# Mutating a nanobody against a DUF6922 domain protein

Target, a DUF6922 domain-containing protein from Chloroflexota: MSSMASSENTTTIEHPSSTNKLPSYTHRFFWDVDPMQLEIDEHYRYVVERLLEYGDLPAVRWLLAFFSPQDIIPVLQTSRRLSPFSANYWALFFDVNKENILCLSTPSLREPKPIWPY

Starting nanobody: QVQLQQSGGGLVQAGGSLRLSCAASGRDFEDRDMGWFRQAPGKEREFVGGIWGRDSVTTYADSVRGRFTISRDDAKATVYLQMNSLKPEDTAVYYCATTKRGALVSSVRSMKIWGQGTQVTVSS

Structure prediction before any mutation:
Amino acid sequence: MSSMASSENTTTIEHPSSTNKLPSYTHRFFWDVDPMQLEIDEHYRYVVERLLEYGDLPAVRWLLAFFSPQDIIPVLQTSRRLSPFSANYWALFFDVNKENILCLSTPSLREPKPIWPY
Amino acid sequence: QVQLQQSGGGLVQAGGSLRLSCAASGRDFEDRDMGWFRQAPGKEREFVGGIWGRDSVTTYADSVRGRFTISRDDAKATVYLQMNSLKPEDTAVYYCATTKRGALVSSVRSMKIWGQGTQVTVSS
Repeated sequence: MSSMASSENTTTIEHPSSTNKLPSYTHRFFWDVDPMQLEIDEHYRYVVERLLEYGDLPAVRWLLAFFSPQDIIPVLQTSRRLSPFSANYWALFFDVNKENILCLSTPSLREPKPIWPY
Repeated sequence: QVQLQQSGGGLVQAGGSLRLSCAASGRDFEDRDMGWFRQAPGKEREFVGGIWGRDSVTTYADSVRGRFTISRDDAKATVYLQMNSLKPEDTAVYYCATTKRGALVSSVRSMKIWGQGTQVTVSS
């Protein structure tokens, strides 16, 4: 009984107004840092870029609720690390012209890059 | 230590224009993200617009989009806020602020260093 009530009542996905910390269900996507110590707004490009590339559905829902498009789209446009697949998907999602996305419009960045979690 | 020195404020009639300047001391200005914020009497400080280091990507609050333009001159270590079509509701103290590259420029809490503030008053 307590575990079911705890999991449902304590899982606060989204409200950005009072917290600057990543939700626990996103932590597995931040393997190269301690996600519990990460301040979201001090590392926002990193957080956005990582979740656009690797996030699962709950993490992406959180991302889209926490950040406005005006904060996400510039990261999409300027990222040098997004895969062509992710960049194309998000270009369609946000209705962004691919000519305005660096890794889709720059020949050296359109080549496959190693994307490993390391 | 980075310090920000603001200039360019004043009184202007509605429909007019002003240009605010924010000069940074110290090295590595070209790598710093810069933001403009404003605070009207009795209100919290709010984001107006920002500009990234190196990439010069700009973002704007909806209330000023199309009327305000941010630019930077890395040789002079200065960021500008060009304000056109000013309205009485633009009356506020305007602040520039800086943070390290990669931080959220639209967030007050992400800013590390603030300018002294410049009063802008728009009369009807």

The site is a mostly helical patch where the target's acidic D41, E42 and D71 lie alongside Y44, R45 and P74. The nanobody meets it mainly through CDR2 and CDR3. Numbering is sequential along each chain.

All structures and binding changes here are computed, and none is confirmed by measurement. Each trial mutates the template, meaning the best design so far.

## 1. T59R

Q: Is T59R a predicted gain-of-affinity substitution?

A: No, it reduces predicted affinity. In CDR2, T59 only grazes target Q70 and P74, whereas arginine packs against P74. Binder W52 gains a hydrogen bond to target Y44, and binder V57 reaches target Q77. However, W52 leaves target R45 and T78, and binder D55 loses its salt bridge to R45. These losses may outweigh the gains.

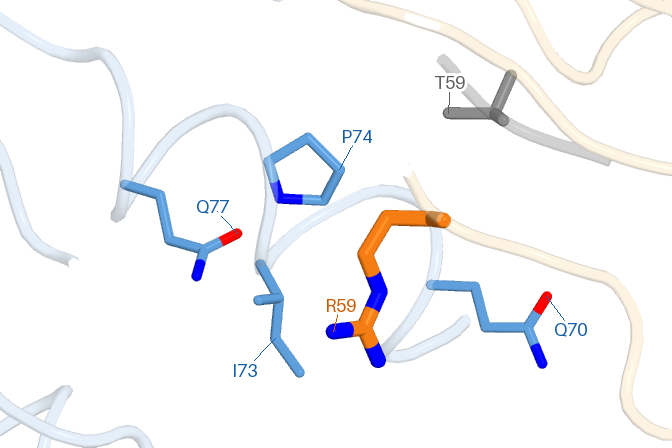
T59R beside target Q70, I73, P74 and Q77, with the old side chain gray, the new one orange and target residues blue. In every panel, a dashed line is a polar contact in that particular model; the description keeps to bonds found in a majority of the models.

## 2. L104I

Q: Is the L104I variant likely to gain or lose affinity?

A: Likely to lose a great deal. L104 in CDR3 lies against target D41, Y44 and D71 and shares a backbone hydrogen bond with D41. The variant has no reliable pose. Isoleucine is just as hydrophobic but branches nearer the backbone, so shape probably matters here.

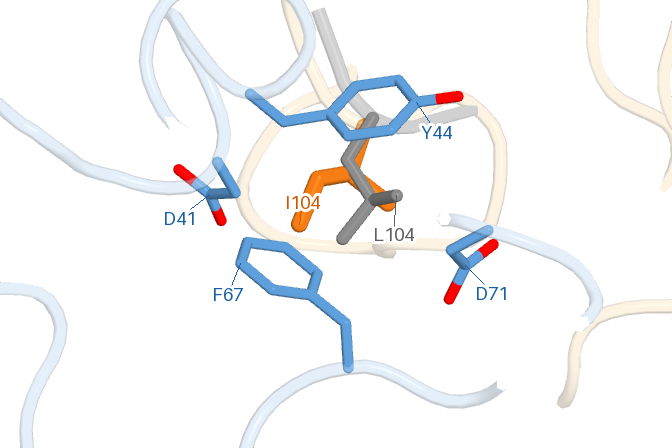
L104I overlaid on the template's pose, with target D41, Y44, F67 and D71.

## 3. A103G

Q: Can the A103G variant out-bind the template in the prediction?

A: No, it falls far short. A103 in CDR3 only brushes target D41, E42 and Y44, yet removing its methyl group leaves the binding mode uncertain. Glycine may make the loop too flexible.

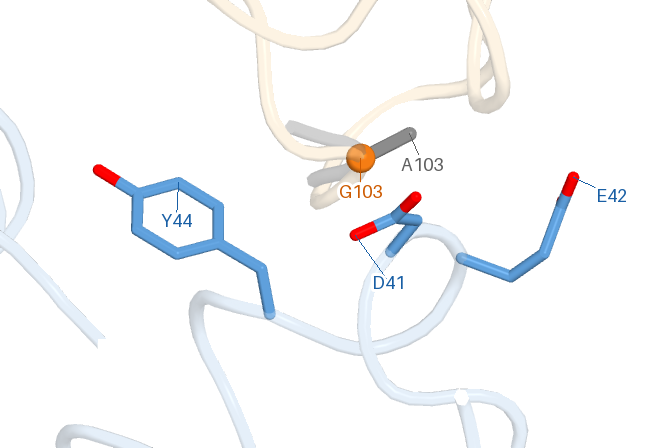
A103G near target D41, E42 and Y44.

## 4. A103T

Q: I need predicted binding at least as good as the template's. Does A103T clear that bar?

A: No, it misses by a wide margin. Alanine's light contacts give way to an unresolved pose. Threonine's branched side chain may crowd the space beside target D41, E42 and Y44.

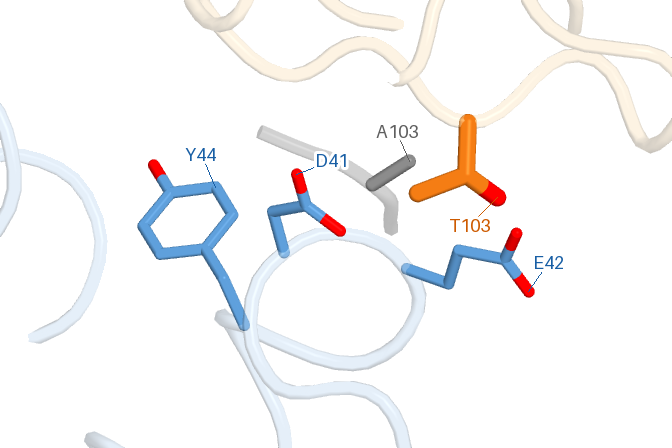
A103T overlaid on the template's pose, with target D41, E42 and Y44.

## 5. D55F

Q: Would the D55F variant be expected to outcompete the template?

A: No, plausibly it would lose. D55 in CDR2 forms a salt bridge with target R45, and the variant cannot be placed with confidence. A neutral ring cannot supply that charge pairing, which probably explains the drop.

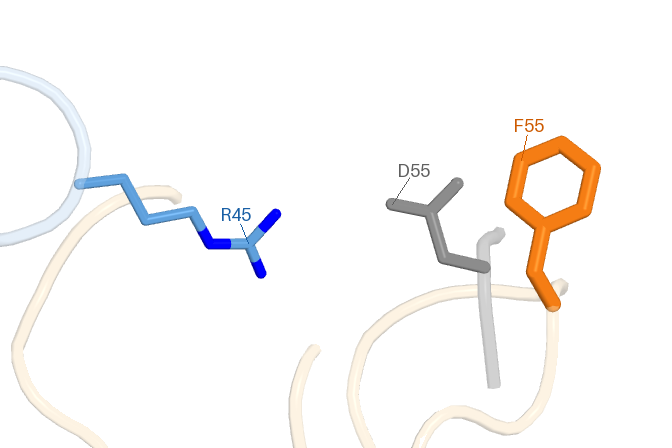
D55F overlaid on the template's pose, with target R45.

## 6. V105L

Q: Does the V105L variant bind more tightly than the template in the model?

A: Yes, it is predicted to bind more tightly. Neither valine nor leucine at this CDR3 position keeps steady contact with the target, so contacts do not explain the gain. Leucine may support the loop's shape better. V105L joins the template.

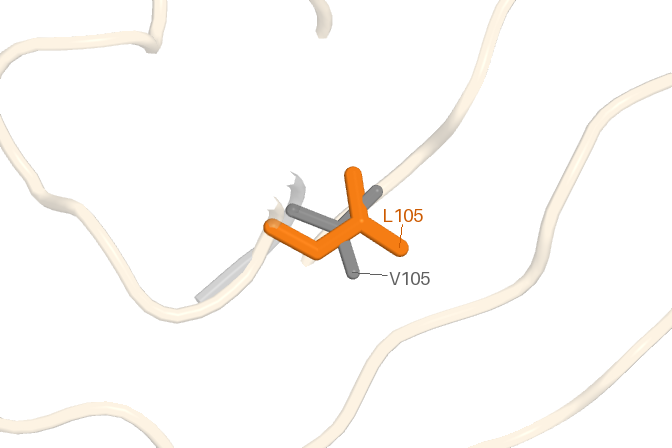
V105L, with no target residue close enough to draw.

## 7. G53A

Q: Is G53A a predicted gain-of-affinity substitution?

A: No, predicted affinity falls sharply. G53 in CDR2 has no lasting target contact, and alanine yields no dependable pose. The cause is unclear, though the loop may need glycine's backbone freedom next to binder W52.

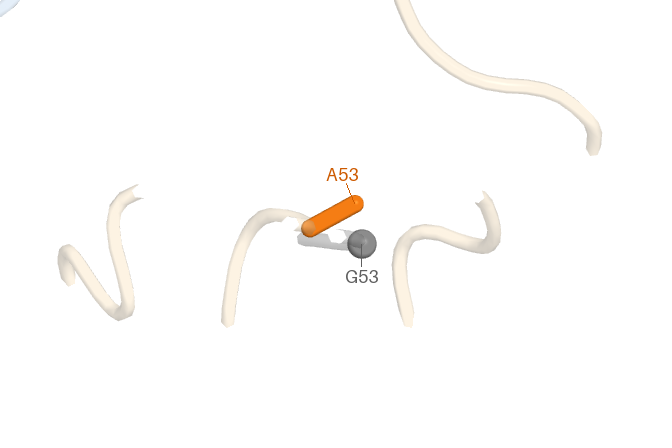
G53A, with no target residue within drawing range.

## 8. A103F

Q: Is the A103F variant likely to gain or lose affinity?

A: Likely to lose heavily. In the current template, A103 rests against target E42, while phenylalanine gives no convincing complex. With glycine and threonine also faring badly, the position seems to need something small that still restrains the backbone.

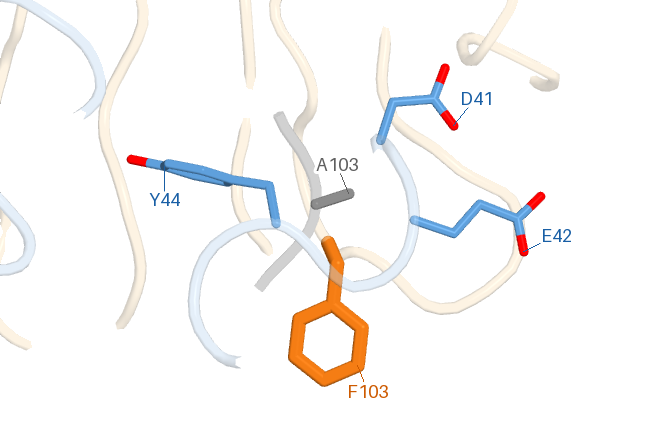
A103F overlaid on the template's pose, with target D41, E42 and Y44.

## 9. L105F

Q: Can the L105F variant out-bind the template in the prediction?

A: No, it falls well short. L105 has no steady target contact to lose, yet the pose becomes uncertain. Leucine may suit the nanobody's own packing better than either the smaller valine or a bulky ring.

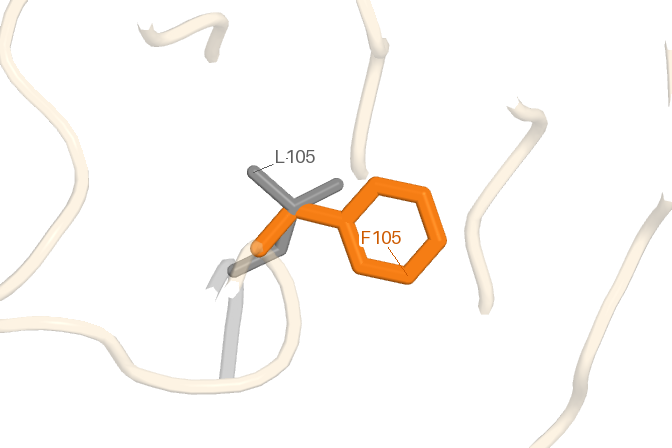
L105F, with no target residue near enough to show.

## 10. G102D

Q: I need to match or beat the template's predicted binding. Does G102D manage that?

A: No, it is far weaker in the prediction. G102 in CDR3 makes backbone hydrogen bonds with target Y44 and R45, and the variant finds no trustworthy pose. Aspartate probably obstructs this close approach, and it could also repel target E42.

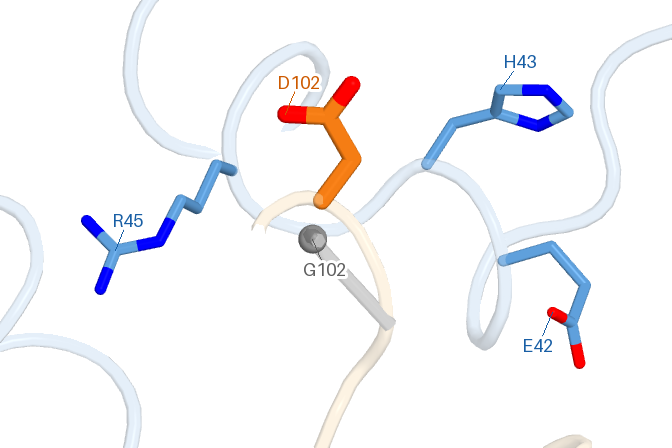
G102D beside target E42, H43 and R45.

## 11. D55E

Q: Would the D55E variant be expected to outcompete the template?

A: Yes, plausibly it would. Aspartate pairs with target R45, while the longer glutamate pairs with target R80 and packs against T78. Binder V57 gains contact with target Q77 and T78, although binder D33 loses its R45 salt bridge and binder W52 leaves T78. The extra reach seems to give CDR2 a better seat. D55E is carried forward.

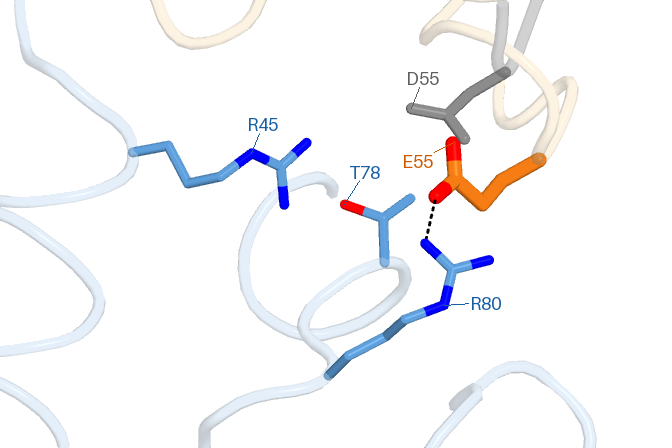
D55E with target R45, T78 and R80.

## 12. S107Y

Q: Does the S107Y variant bind more tightly than the template in the model?

A: No; predicted binding is much weaker. S107 in CDR3 hydrogen-bonds to target D41, whereas tyrosine leaves the complex poorly defined. Its hydroxyl sits at the end of a large ring, probably too far out to replace serine's.

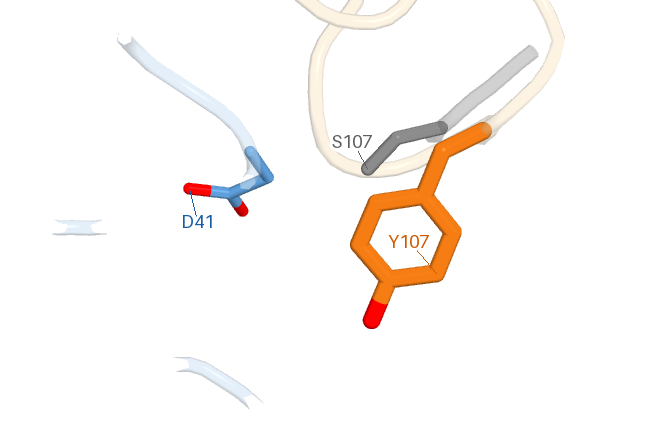
S107Y next to target D41.

## 13. E55N

Q: Is E55N a predicted gain-of-affinity substitution?

A: No, it greatly reduces predicted affinity. Asparagine keeps the packing on target T78 but loses the R80 salt bridge. Binder W52 also leaves target V75, and relief of a like-charge approach between binder R101 and target R45 does not compensate. Together with D55F, this suggests that position 55 needs a negative charge.

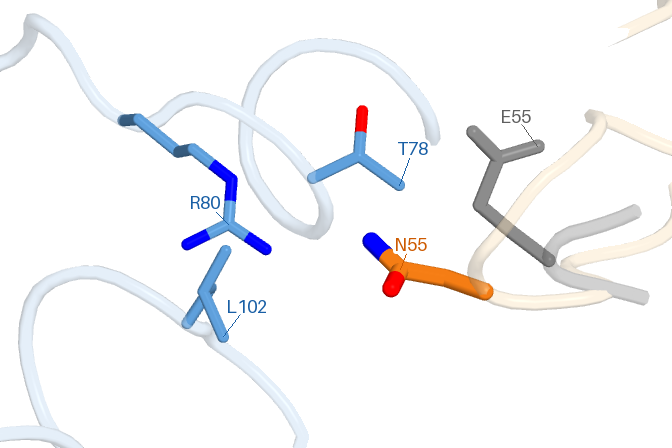
E55N with target T78, R80 and L102.

## 14. K112D

Q: Is the K112D variant likely to gain or lose affinity?

A: Likely to lose affinity. K112 in CDR3 forms a salt bridge with target E42, while aspartate makes no steady contact. The bridge from binder E55 to target R80 also disappears. A negative charge probably suits this acidic stretch poorly.

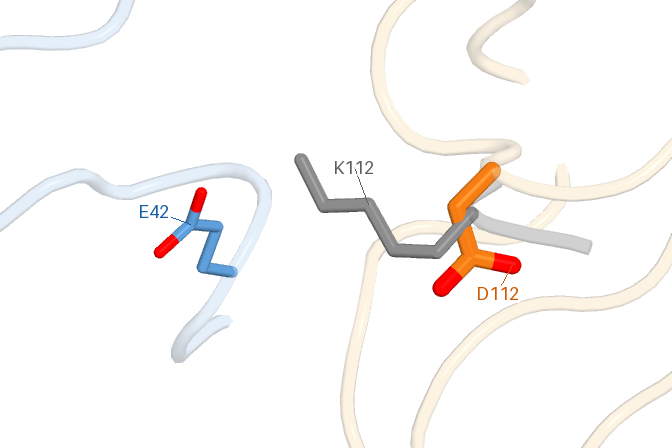
K112D near target E42.

## 15. S110A

Q: Can the S110A variant out-bind the template in the prediction?

A: Yes, it can. Both serine and alanine at this CDR3 position pack against target D41, and binder R109 now gains a salt bridge to target E42. The hydroxyl appears dispensable, and removing it may help the neighboring arginine settle. S110A enters the template.

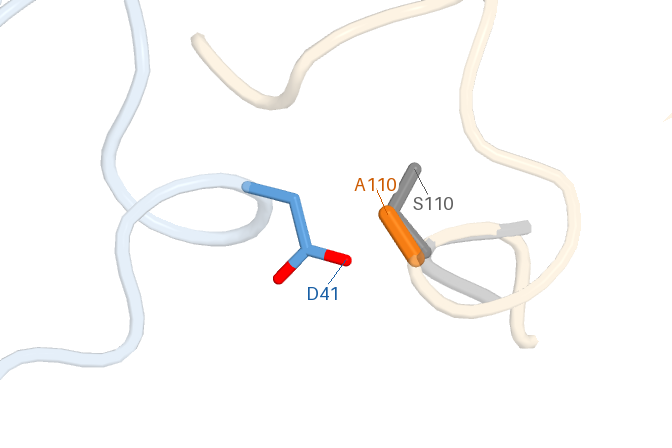
S110A beside target D41.

## 16. S106N

Q: I need predicted binding no worse than the template's. Does S106N clear that bar?

A: No, it falls far below. In CDR3, asparagine keeps serine's hydrogen bond to target D71, but three other binder residues lose target partners: E55 loses R80, V57 loses Q77 and L104 loses F67. The larger side chain may preserve its own bond by shifting the nanobody.

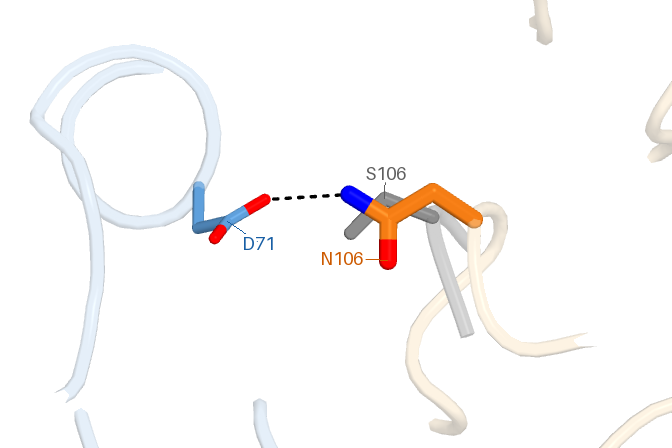
S106N next to target D71.

## The resulting design

The best design overall carries D55E/V105L/S110A. It is predicted to bind far better than the starting nanobody, with a confidently modelled interface.

Final sequence: QVQLQQSGGGLVQAGGSLRLSCAASGRDFEDRDMGWFRQAPGKEREFVGGIWGRESVTTYADSVRGRFTISRDDAKATVYLQMNSLKPEDTAVYYCATTKRGALLSSVRAMKIWGQGTQVTVSS

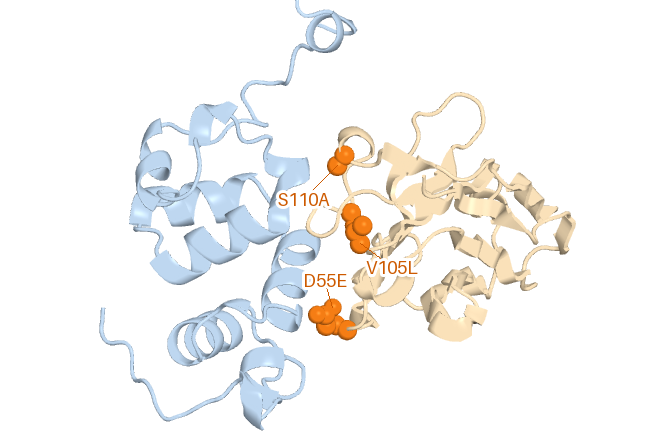
The final complex, with the target pale blue, the binder pale orange and the side chains that differ from the start as orange spheres.

## What this target wants

The predictions favor a closely fitting CDR3 along target residues 41 to 45. Binder G102 and L104 provide backbone hydrogen bonds, and the leucine side chain packs against target D41, Y44, F67 and D71. Position 103 does best as alanine, and position 105 as leucine despite lacking steady target contact.

Around the target's acids, the models favor compact hydrogen-bond donors and positive charges. Binder S106 bonds to target D71 and binder S107 to target D41, where binder A110 also packs. Binder R109 pairs with target E39, D41 and E42, and binder K112 with E42.

In CDR2, they favor glutamate at 55 to reach target R80, and glycine at 53. Binder W52 and V57 supply nonpolar packing on target P74, with V57 also covering Q77 and T78.

The predictions argue against arginine at binder position 59, a neutral residue at 55, aspartate at 102 or 112, and added bulk at 53, 103, 106 or 107. They also disfavor glycine at 103, isoleucine at 104 and phenylalanine at 105.